Side-chain swaps in a minibinder for tail tubular protein A

The target is tail tubular protein A from Alphaproteobacteria: MASLIQLCNRALANVAKGQIQSLNEDTLESRECVRFAQPLLDEMISWSDNIPLGRRRVVLAEVANDRPAEWLYAYAVPNDMETPLGIRRVEDDATDLPEGGPFNFPLQAGYPLRFVFEGDKIYTNVETATLIYTASTVTASELGALMQKAFVDELAVRIATPLSKEPKITESLIRVAELSRARALAHEENRMGQRQTSYVSEAELARMGIMR

The starting binder is: HSYHLNGYDRKYMKWIVKIVQHAAEKRGLEASDEELEEIFIEVVEENGGANLENLDRINQLVWQRFYRIRRSQ

This is the structural model for those sequences.
């Protein structure tokens, strides 16, 4: 895994500038990298709705339920939540399921469970609920190789203006960054699609049961 | 006329009754199988049946109706 300093130094090399030893050193190079690095990481989470970057899963902490007439449970919002995506049951609760139900119900169905995010709470009907959500921030260590290259090339574009006097370098960097971003996103979206949980429709389940 | 549960509806009923009963017990509320089963049947009839797509909504409606009854006692 590449550290943030290593990625910053790769971006500095693309703009023909010196290397840094620390993000906290008193140099123009370090200050400009720090200025743009974290905002760029956080922006990359939103480059596509269909990439794994920034996706989190956490068992929610139960809190007092001030809406018991509508919902069975209330939970605290995770500190780093940007967007709630879905609620899941703990997979080990299979022993509580009715015997003879549809195949893999509800553990493998992937069927979305109802919830609302309101104020500082998440309400749902699921005990010991697990939340899938998009985080508000990520670290450089979470980037795969193509996303690292896209980060480096996009960071180079951002630091080029304050660090470089060569306008043609900036134009070249923009083109490289656009290509690196497109390649990284295509790769990450393919990874997400290959790892999708399959949902078996009721028609398909009935067909499987009938084919005894 | 009464709604007749099919085999899948009966299995969904057992699952939801268990979930609601457990939540009721956590709150010190008495909830018999018979009472929750009656509520489940009413809710299912009102919603045109139980299936994978609406099961969590049925669960929520059973809880809401049960809780409303307990609050009026």
């Amino acid at each position: 895994m590449a550290s943030l300093i290593q990625l910053c130094n790769r971006a500095l090399a693309n703009v023909a500038k010196g290397q840094i030893q620390s993000l906290n050193e008193d140099t123009l190079e370090s200050r400009e990298c720090v200025r743009f690095a974290q905002p760029l990481l956080d922006e990359m989470i939103s480059w596509s709705d269909n990439i794994p970057l920034g996706r989190r899963r956490v068992v929610l902490a139960e809190v007092a339920n001030d809406r018991p007439a509508e919902w069975l449970y209330a939970y605290a919002v995770p500190n780093d939540m940007e967007t709630p995506l879905g609620i899941r049951r703990v997979e080990d609760d299979a022993t509580d399921l009715p015997e003879g139900g549809p195949f893999n119900f509800p553990l493998q169905a992937g069927y979305p469970l109802r919830f609302v995010f309101e104020g500082d709470k998440i309400y749902t009907n699921v005990e010991t609920a697990t939340l899938i959500y998009t985080a508000s921030t990520v670290t450089a260590s979470e980037l795969g190789a193509l996303m690292q290259k896209a980060f480096v090339d996009e960071l180079a574009v951002r630091i080029a203006t304050p660090l470089s006097k060569e306008p043609k370098i900036t134009e070249s960097l923009i083109r490289v960054a656009e290509l690196s971003r497109a390649r990284a996103l295509a790769h990450e979206e393919n990874r997400m699609g290959q790892r999708q949980t399959s949902y078996v429709s009721e028609a398909e389940l009935a067909r499987m049961g009938i084919m005894r | 006329h009464s709604y007749h549960l099919n085999g899948y509806d009966r299995k969904y009923m057992k699952w939801i009754v268990k979930i609601v009963q457990h939540a009721a017990e956590k709150r010190g509320l008495e909830a018999s199988d018979e009472e929750l089963e009656e509520i489940f049947i009413e809710v299912v009839e009102e919603n045109g049946g139980a299936n994978l797509e609406n099961l969590d909504r049925i669960n929520q409606l059973v809880w809401q109706r049960f809780y409303r009854i307990r609050r009026s006692q």

All structures and binding effects described here come from computational prediction, not measurement.

What happens when the binder takes W15->L in helix 1 and W63->I in helix 3? Predicted affinity falls sharply. In the starting design, W15 lies against target R89, L97 and P98, while W63 rests on target L72 and hydrogen-bonds to the P68 backbone. The variant has no reliable placement on the target. Both replacements offer less surface and lack tryptophan's ring NH, but their effects cannot be separated.

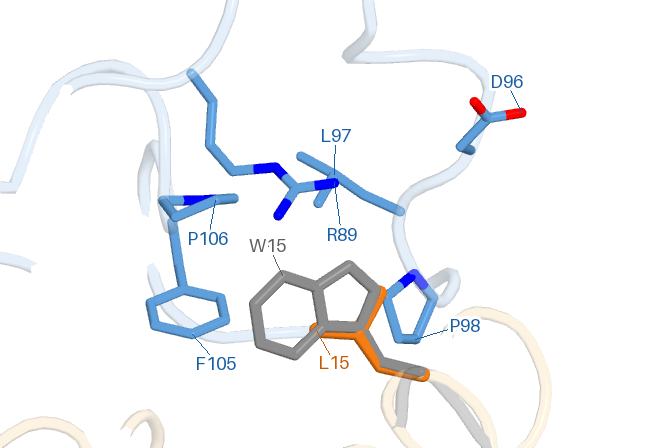
W15->L is overlaid on the earlier pose near target R89, L97 and P98, with the old side chain gray, the new one orange and target residues blue. Only one of the repeated predictions is pictured each time, with dashes for its possible hydrogen bonds; the text counts only contacts that most of the models share.

How does the binder fare with W15->V alone? Predicted affinity stays about the same, and the start remains the running best. The binder shifts, and valine meets target F105 in place of R89, L97 and P98. Position 15 can apparently do without a large ring if it finds other nonpolar packing.

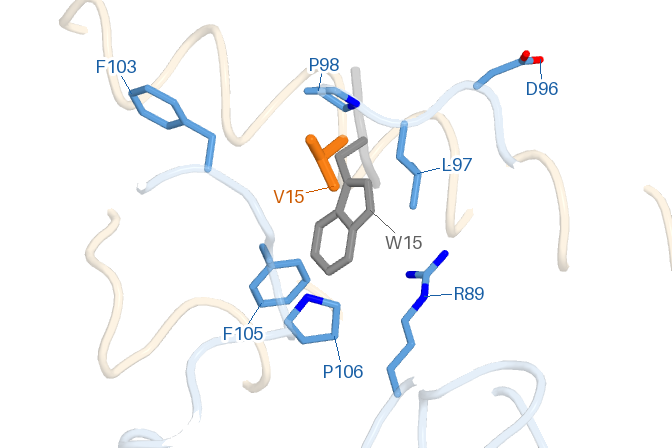
W15->V is shown with target R89, L97, P98 and F105.

What about H22->E in helix 1 with D56->A in helix 3? The pair is predicted to weaken binding greatly. Binder H22 hydrogen-bonds to target E127, and binder D56 nestles against target L113 and R114, bonding to the R114 backbone. No dependable complex emerges after the swaps. Glutamate may repel E127, and alanine has no side-chain group to keep the backbone bond, so either could be responsible.

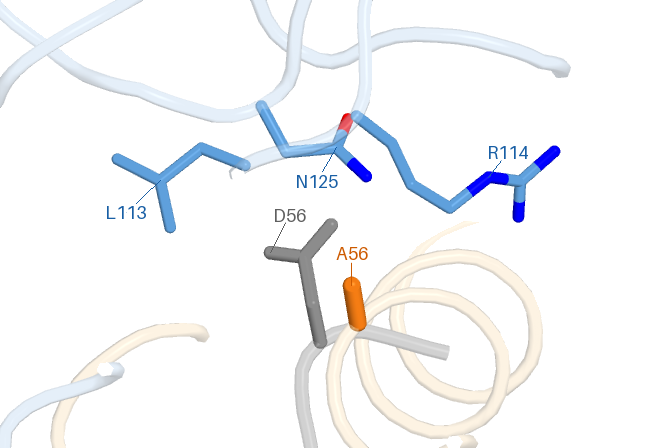
D56->A appears beside target L113, R114 and N125.

What do I19->E and A23->W do in helix 1? Predicted affinity is far lower. Binder I19 only grazes target L72 and R89, while the small A23 sits directly against L72. The new contacts are uncertain. Tryptophan could crowd that close fit, and glutamate could put a charge where water has little access.

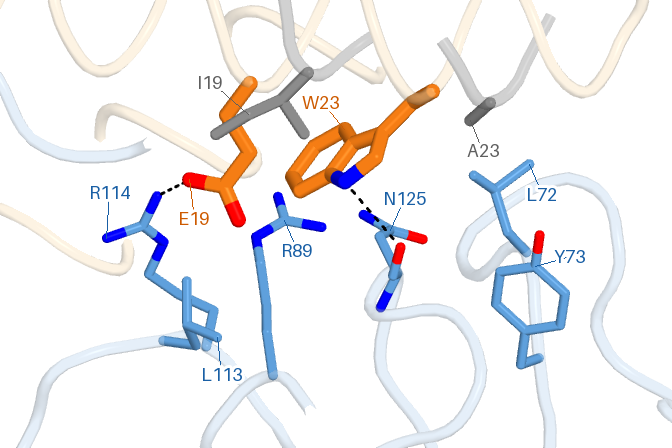
I19->E and A23->W are drawn with target L72, Y73 and R89.

How does Q64->F in helix 3 affect the complex? It is predicted to destabilize it severely. Binder Q64 leans on target E70 and hydrogen-bonds to its backbone. Phenylalanine cannot supply that bond, which may explain why the variant finds no clear binding position.

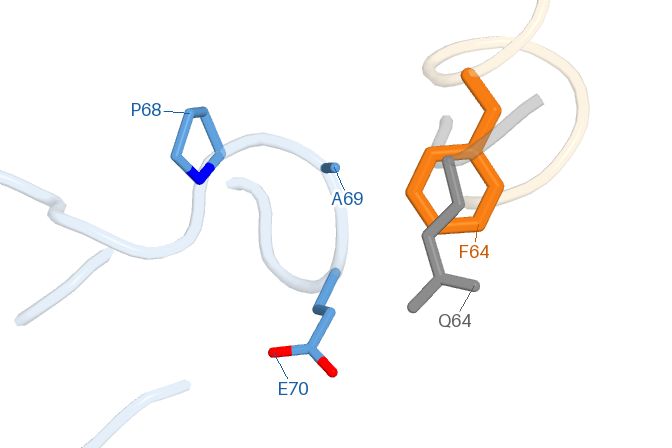
Q64->F is shown near target P68, A69 and E70.

And a polar ring at that position, Q64->H? Predicted affinity falls, though less steeply than with phenylalanine. The binder's placement is again unsure. Histidine can form hydrogen bonds, but its ring may not reach the target's E70 backbone as glutamine's flexible amide does.

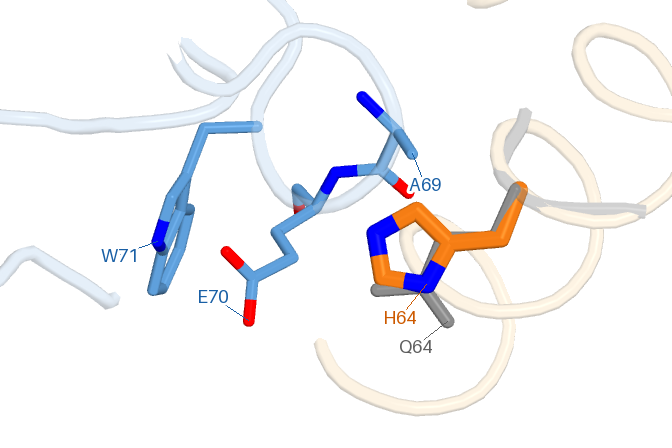
Q64->H appears with target A69, E70 and W71.

What follows from Y67->I, a turn further along helix 3? A large fall in predicted affinity. Binder Y67 covers P68 and A69 in a target loop, whereas the isoleucine variant cannot be placed with confidence. A short, branched side chain probably cannot span that surface as a flat ring can.

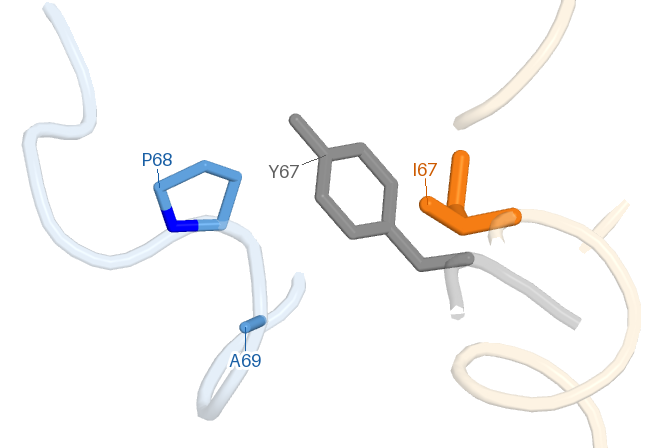
Y67->I is drawn beside target P68 and A69.

What does E53->Y do in the loop before helix 3? Predicted affinity rises, and this variant becomes the running best. The glutamate lies against target Y111, while the tyrosine contacts target I210. An aromatic ring plausibly suits this nonpolar partner better than a charged group would.

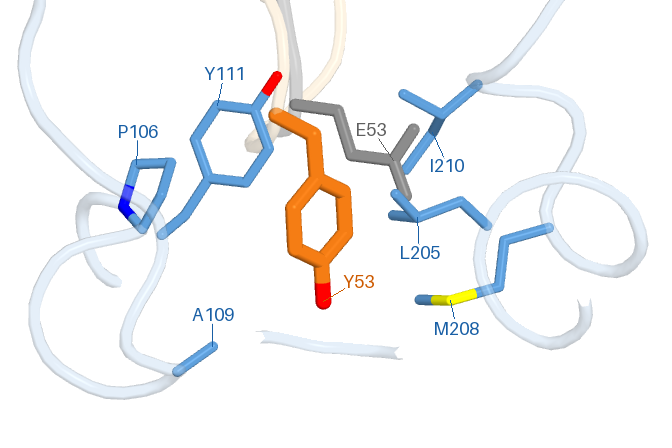
E53->Y is shown near target Y111 and I210, with the old binder overlaid on the new pose.

With Y53 carried forward, how does D56->N fare? It is predicted to weaken binding greatly. The aspartate's fit against target L113 and R114 gives way to an unresolved interface. Asparagine is similar in size, but it is neutral and trades an accepting oxygen for a donating NH2. This suggests that the charge, or the way aspartate bonds to the R114 backbone, matters.

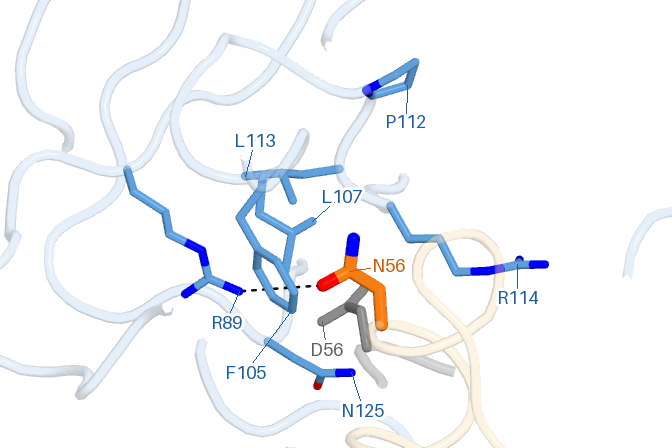
D56->N appears with target L113, R114 and N125.

What if the same position turns nonpolar, with D56->L? Predicted affinity drops steeply, and no convincing arrangement is found. Leucine could in principle pack beside target L113, but its side chain cannot accept a hydrogen bond from the R114 backbone. Nonpolar bulk seems a poor substitute for the carboxylate.

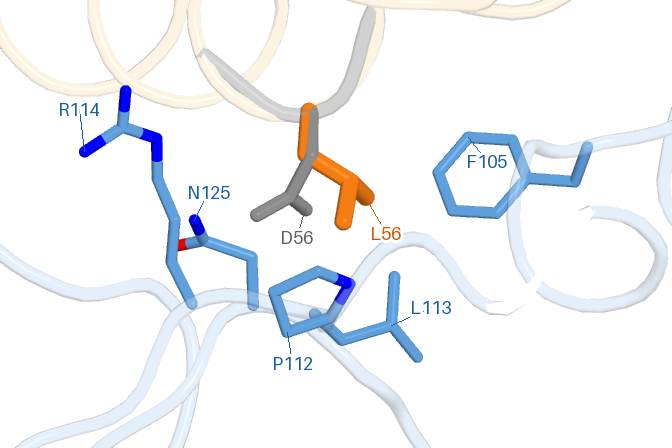
D56->L is overlaid on the earlier pose beside target L113, R114 and N125.

How does H22->K in helix 1 change things? It is predicted to strengthen binding, and it joins Y53 in the running best. Histidine's hydrogen bond to target E127 becomes a salt bridge, with lysine also packing against that residue. Elsewhere, binder D9 gains a salt bridge to target R212, binder N51 meets target M211, and binder Y53 bonds to the target's V200 backbone. Binder K26 loses its own bridge to E127. The new charge pairing and these wider adjustments may both contribute.

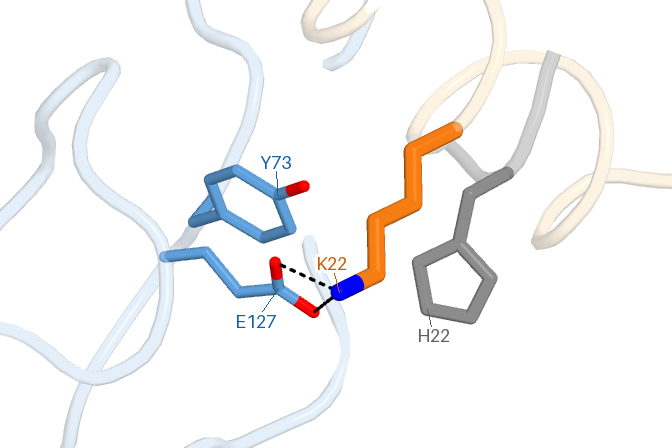
H22->K is drawn with target Y73 and E127.

What does a positive charge do in helix 3, with Q64->R? Predicted affinity is much lower. Glutamine's contact with target E70 has no well-defined successor. Although E70 is acidic, the original hydrogen bond goes to its backbone, so the amide's size and geometry likely count for more than an opposite charge. That reading also fits phenylalanine and histidine.

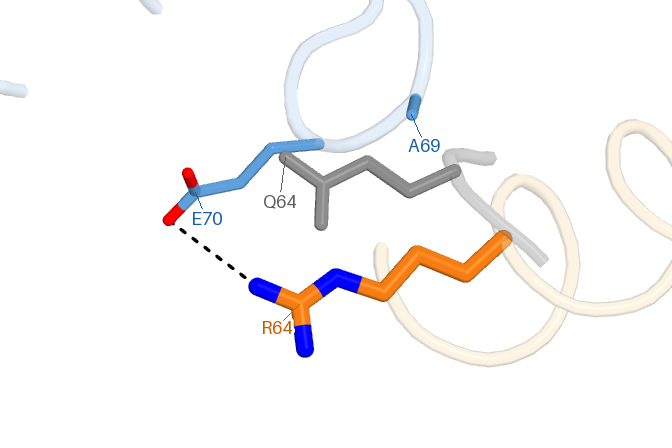
Q64->R is shown beside target A69 and E70.

What comes of pairing the loop swap N51->D with D56->E? Together they are predicted to destabilize the complex strongly. In the running best, N51 touches target M211, and D56 hydrogen-bonds to target N125 as well as the R114 backbone. The variant's contacts cannot be read reliably. Glutamate keeps the charge but may be too long, though the added charge at 51 could also be costly.

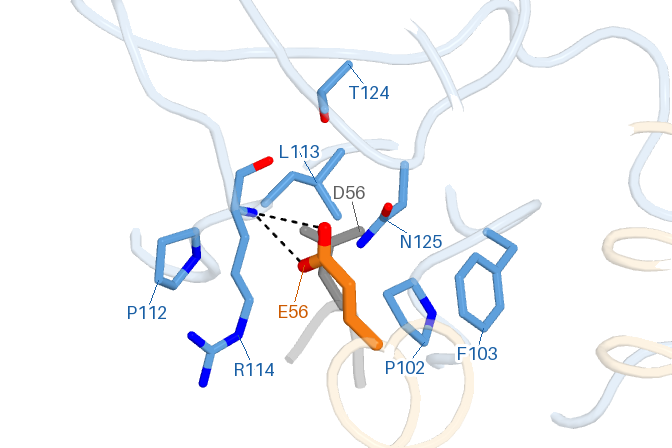
D56->E appears near target L113, R114 and N125.

How about exchanging two binder tyrosines, Y12->F in helix 1 and Y67->R in helix 3? Predicted affinity falls a long way. Y12 rests on target P98 and Y67 on target P68 and A69, but the variant has no settled placement. Losing the ring at 67 would fit the isoleucine result, yet the hydroxyl removed at 12 cannot be ruled out.

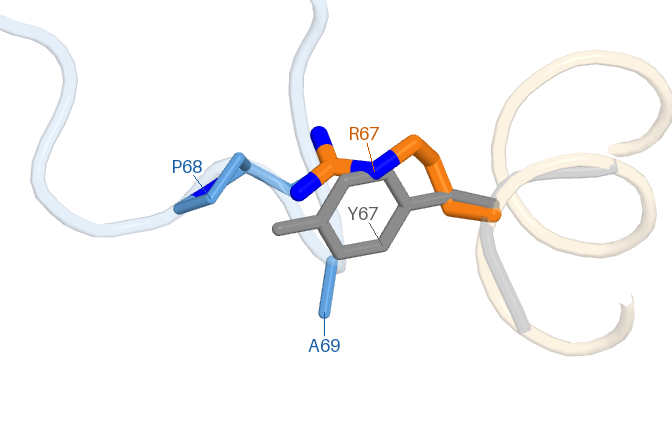
Y67->R is overlaid on the earlier pose next to target P68 and A69.

What is the effect of W15->Y together with Y53->K? These swaps are predicted to weaken binding substantially. Binder W15 contacts target R89, D96, L97 and P98. Binder Y53 by now lies along target S201, E202, L205 and M211, bonding to the backbones of V200 and E202. Lysine may fail to reproduce that broad fit, but with two swaps and no trustworthy structure, the cause stays open.

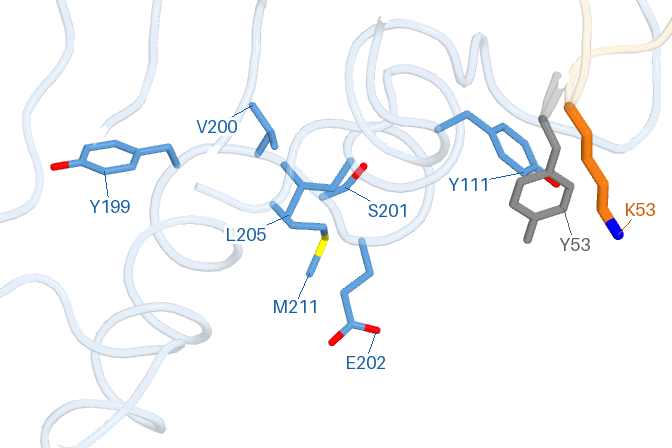
Y53->K is drawn with target V200, S201, E202, L205 and M211.

What happens with D9->E in helix 1 and R71->Q in helix 3? Predicted affinity is higher, and both swaps are kept. Binder E9 preserves the salt bridge to target R212. Binder R71 only brushes target A69, and Q71 has no consistent partner. Elsewhere, binder Y12 moves from target P98 to F105, binder W15 and L52 gain contact with target A109, and binder D56 loses its bond to target N125. The longer acid may allow this repacking, but the contacts do not establish which swap helps.

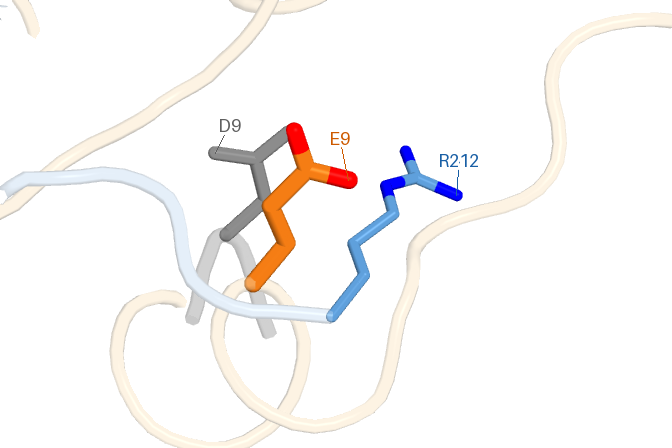
D9->E is shown beside target R212.

The best design overall carries D9->E, H22->K, E53->Y and R71->Q, with a confidently modelled interface and far higher predicted affinity than the start: HSYHLNGYERKYMKWIVKIVQKAAEKRGLEASDEELEEIFIEVVEENGGANLYNLDRINQLVWQRFYRIRQSQ

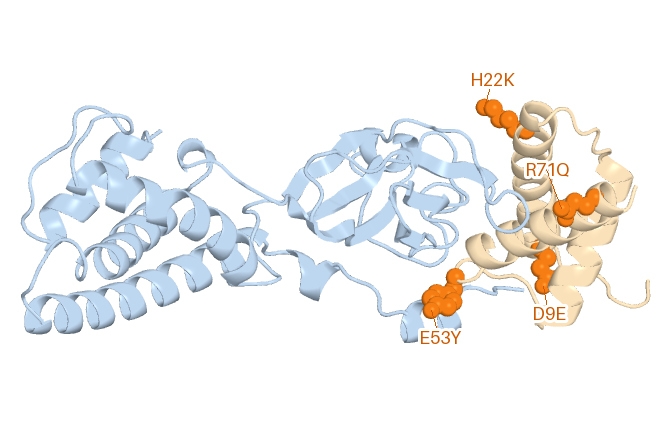
The whole final complex shows the target in pale blue and the binder in pale orange, with side chains that differ from the start as orange spheres.

Against this target, the predictions favor a binder whose helix 3 hydrogen-bonds to the backbones of target loops. That means aspartate at 56 for target R114 and glutamine at 64 for target E70, supported by tyrosine at 67 over target P68 and A69. Binder Q60 and W63 also bond to backbone, at E70 and P68 respectively, though Q60 is never varied and W63 changes only in a pair.

Around that core, the predictions favor lysine at 22 facing target E127 and tyrosine at 53 against target E202 and L205. The best design also keeps an acid at 9 for target R212 and a small alanine at 23 against target L72, while position 15 tolerates valine in the starting design. The clearest things to avoid are neutralizing 56, putting a ring or arginine at 64, and trading the ring at 67 for a branched side chain. Paired swaps add less certain warnings against an acid at 22, bulk at 23 and lysine at 53.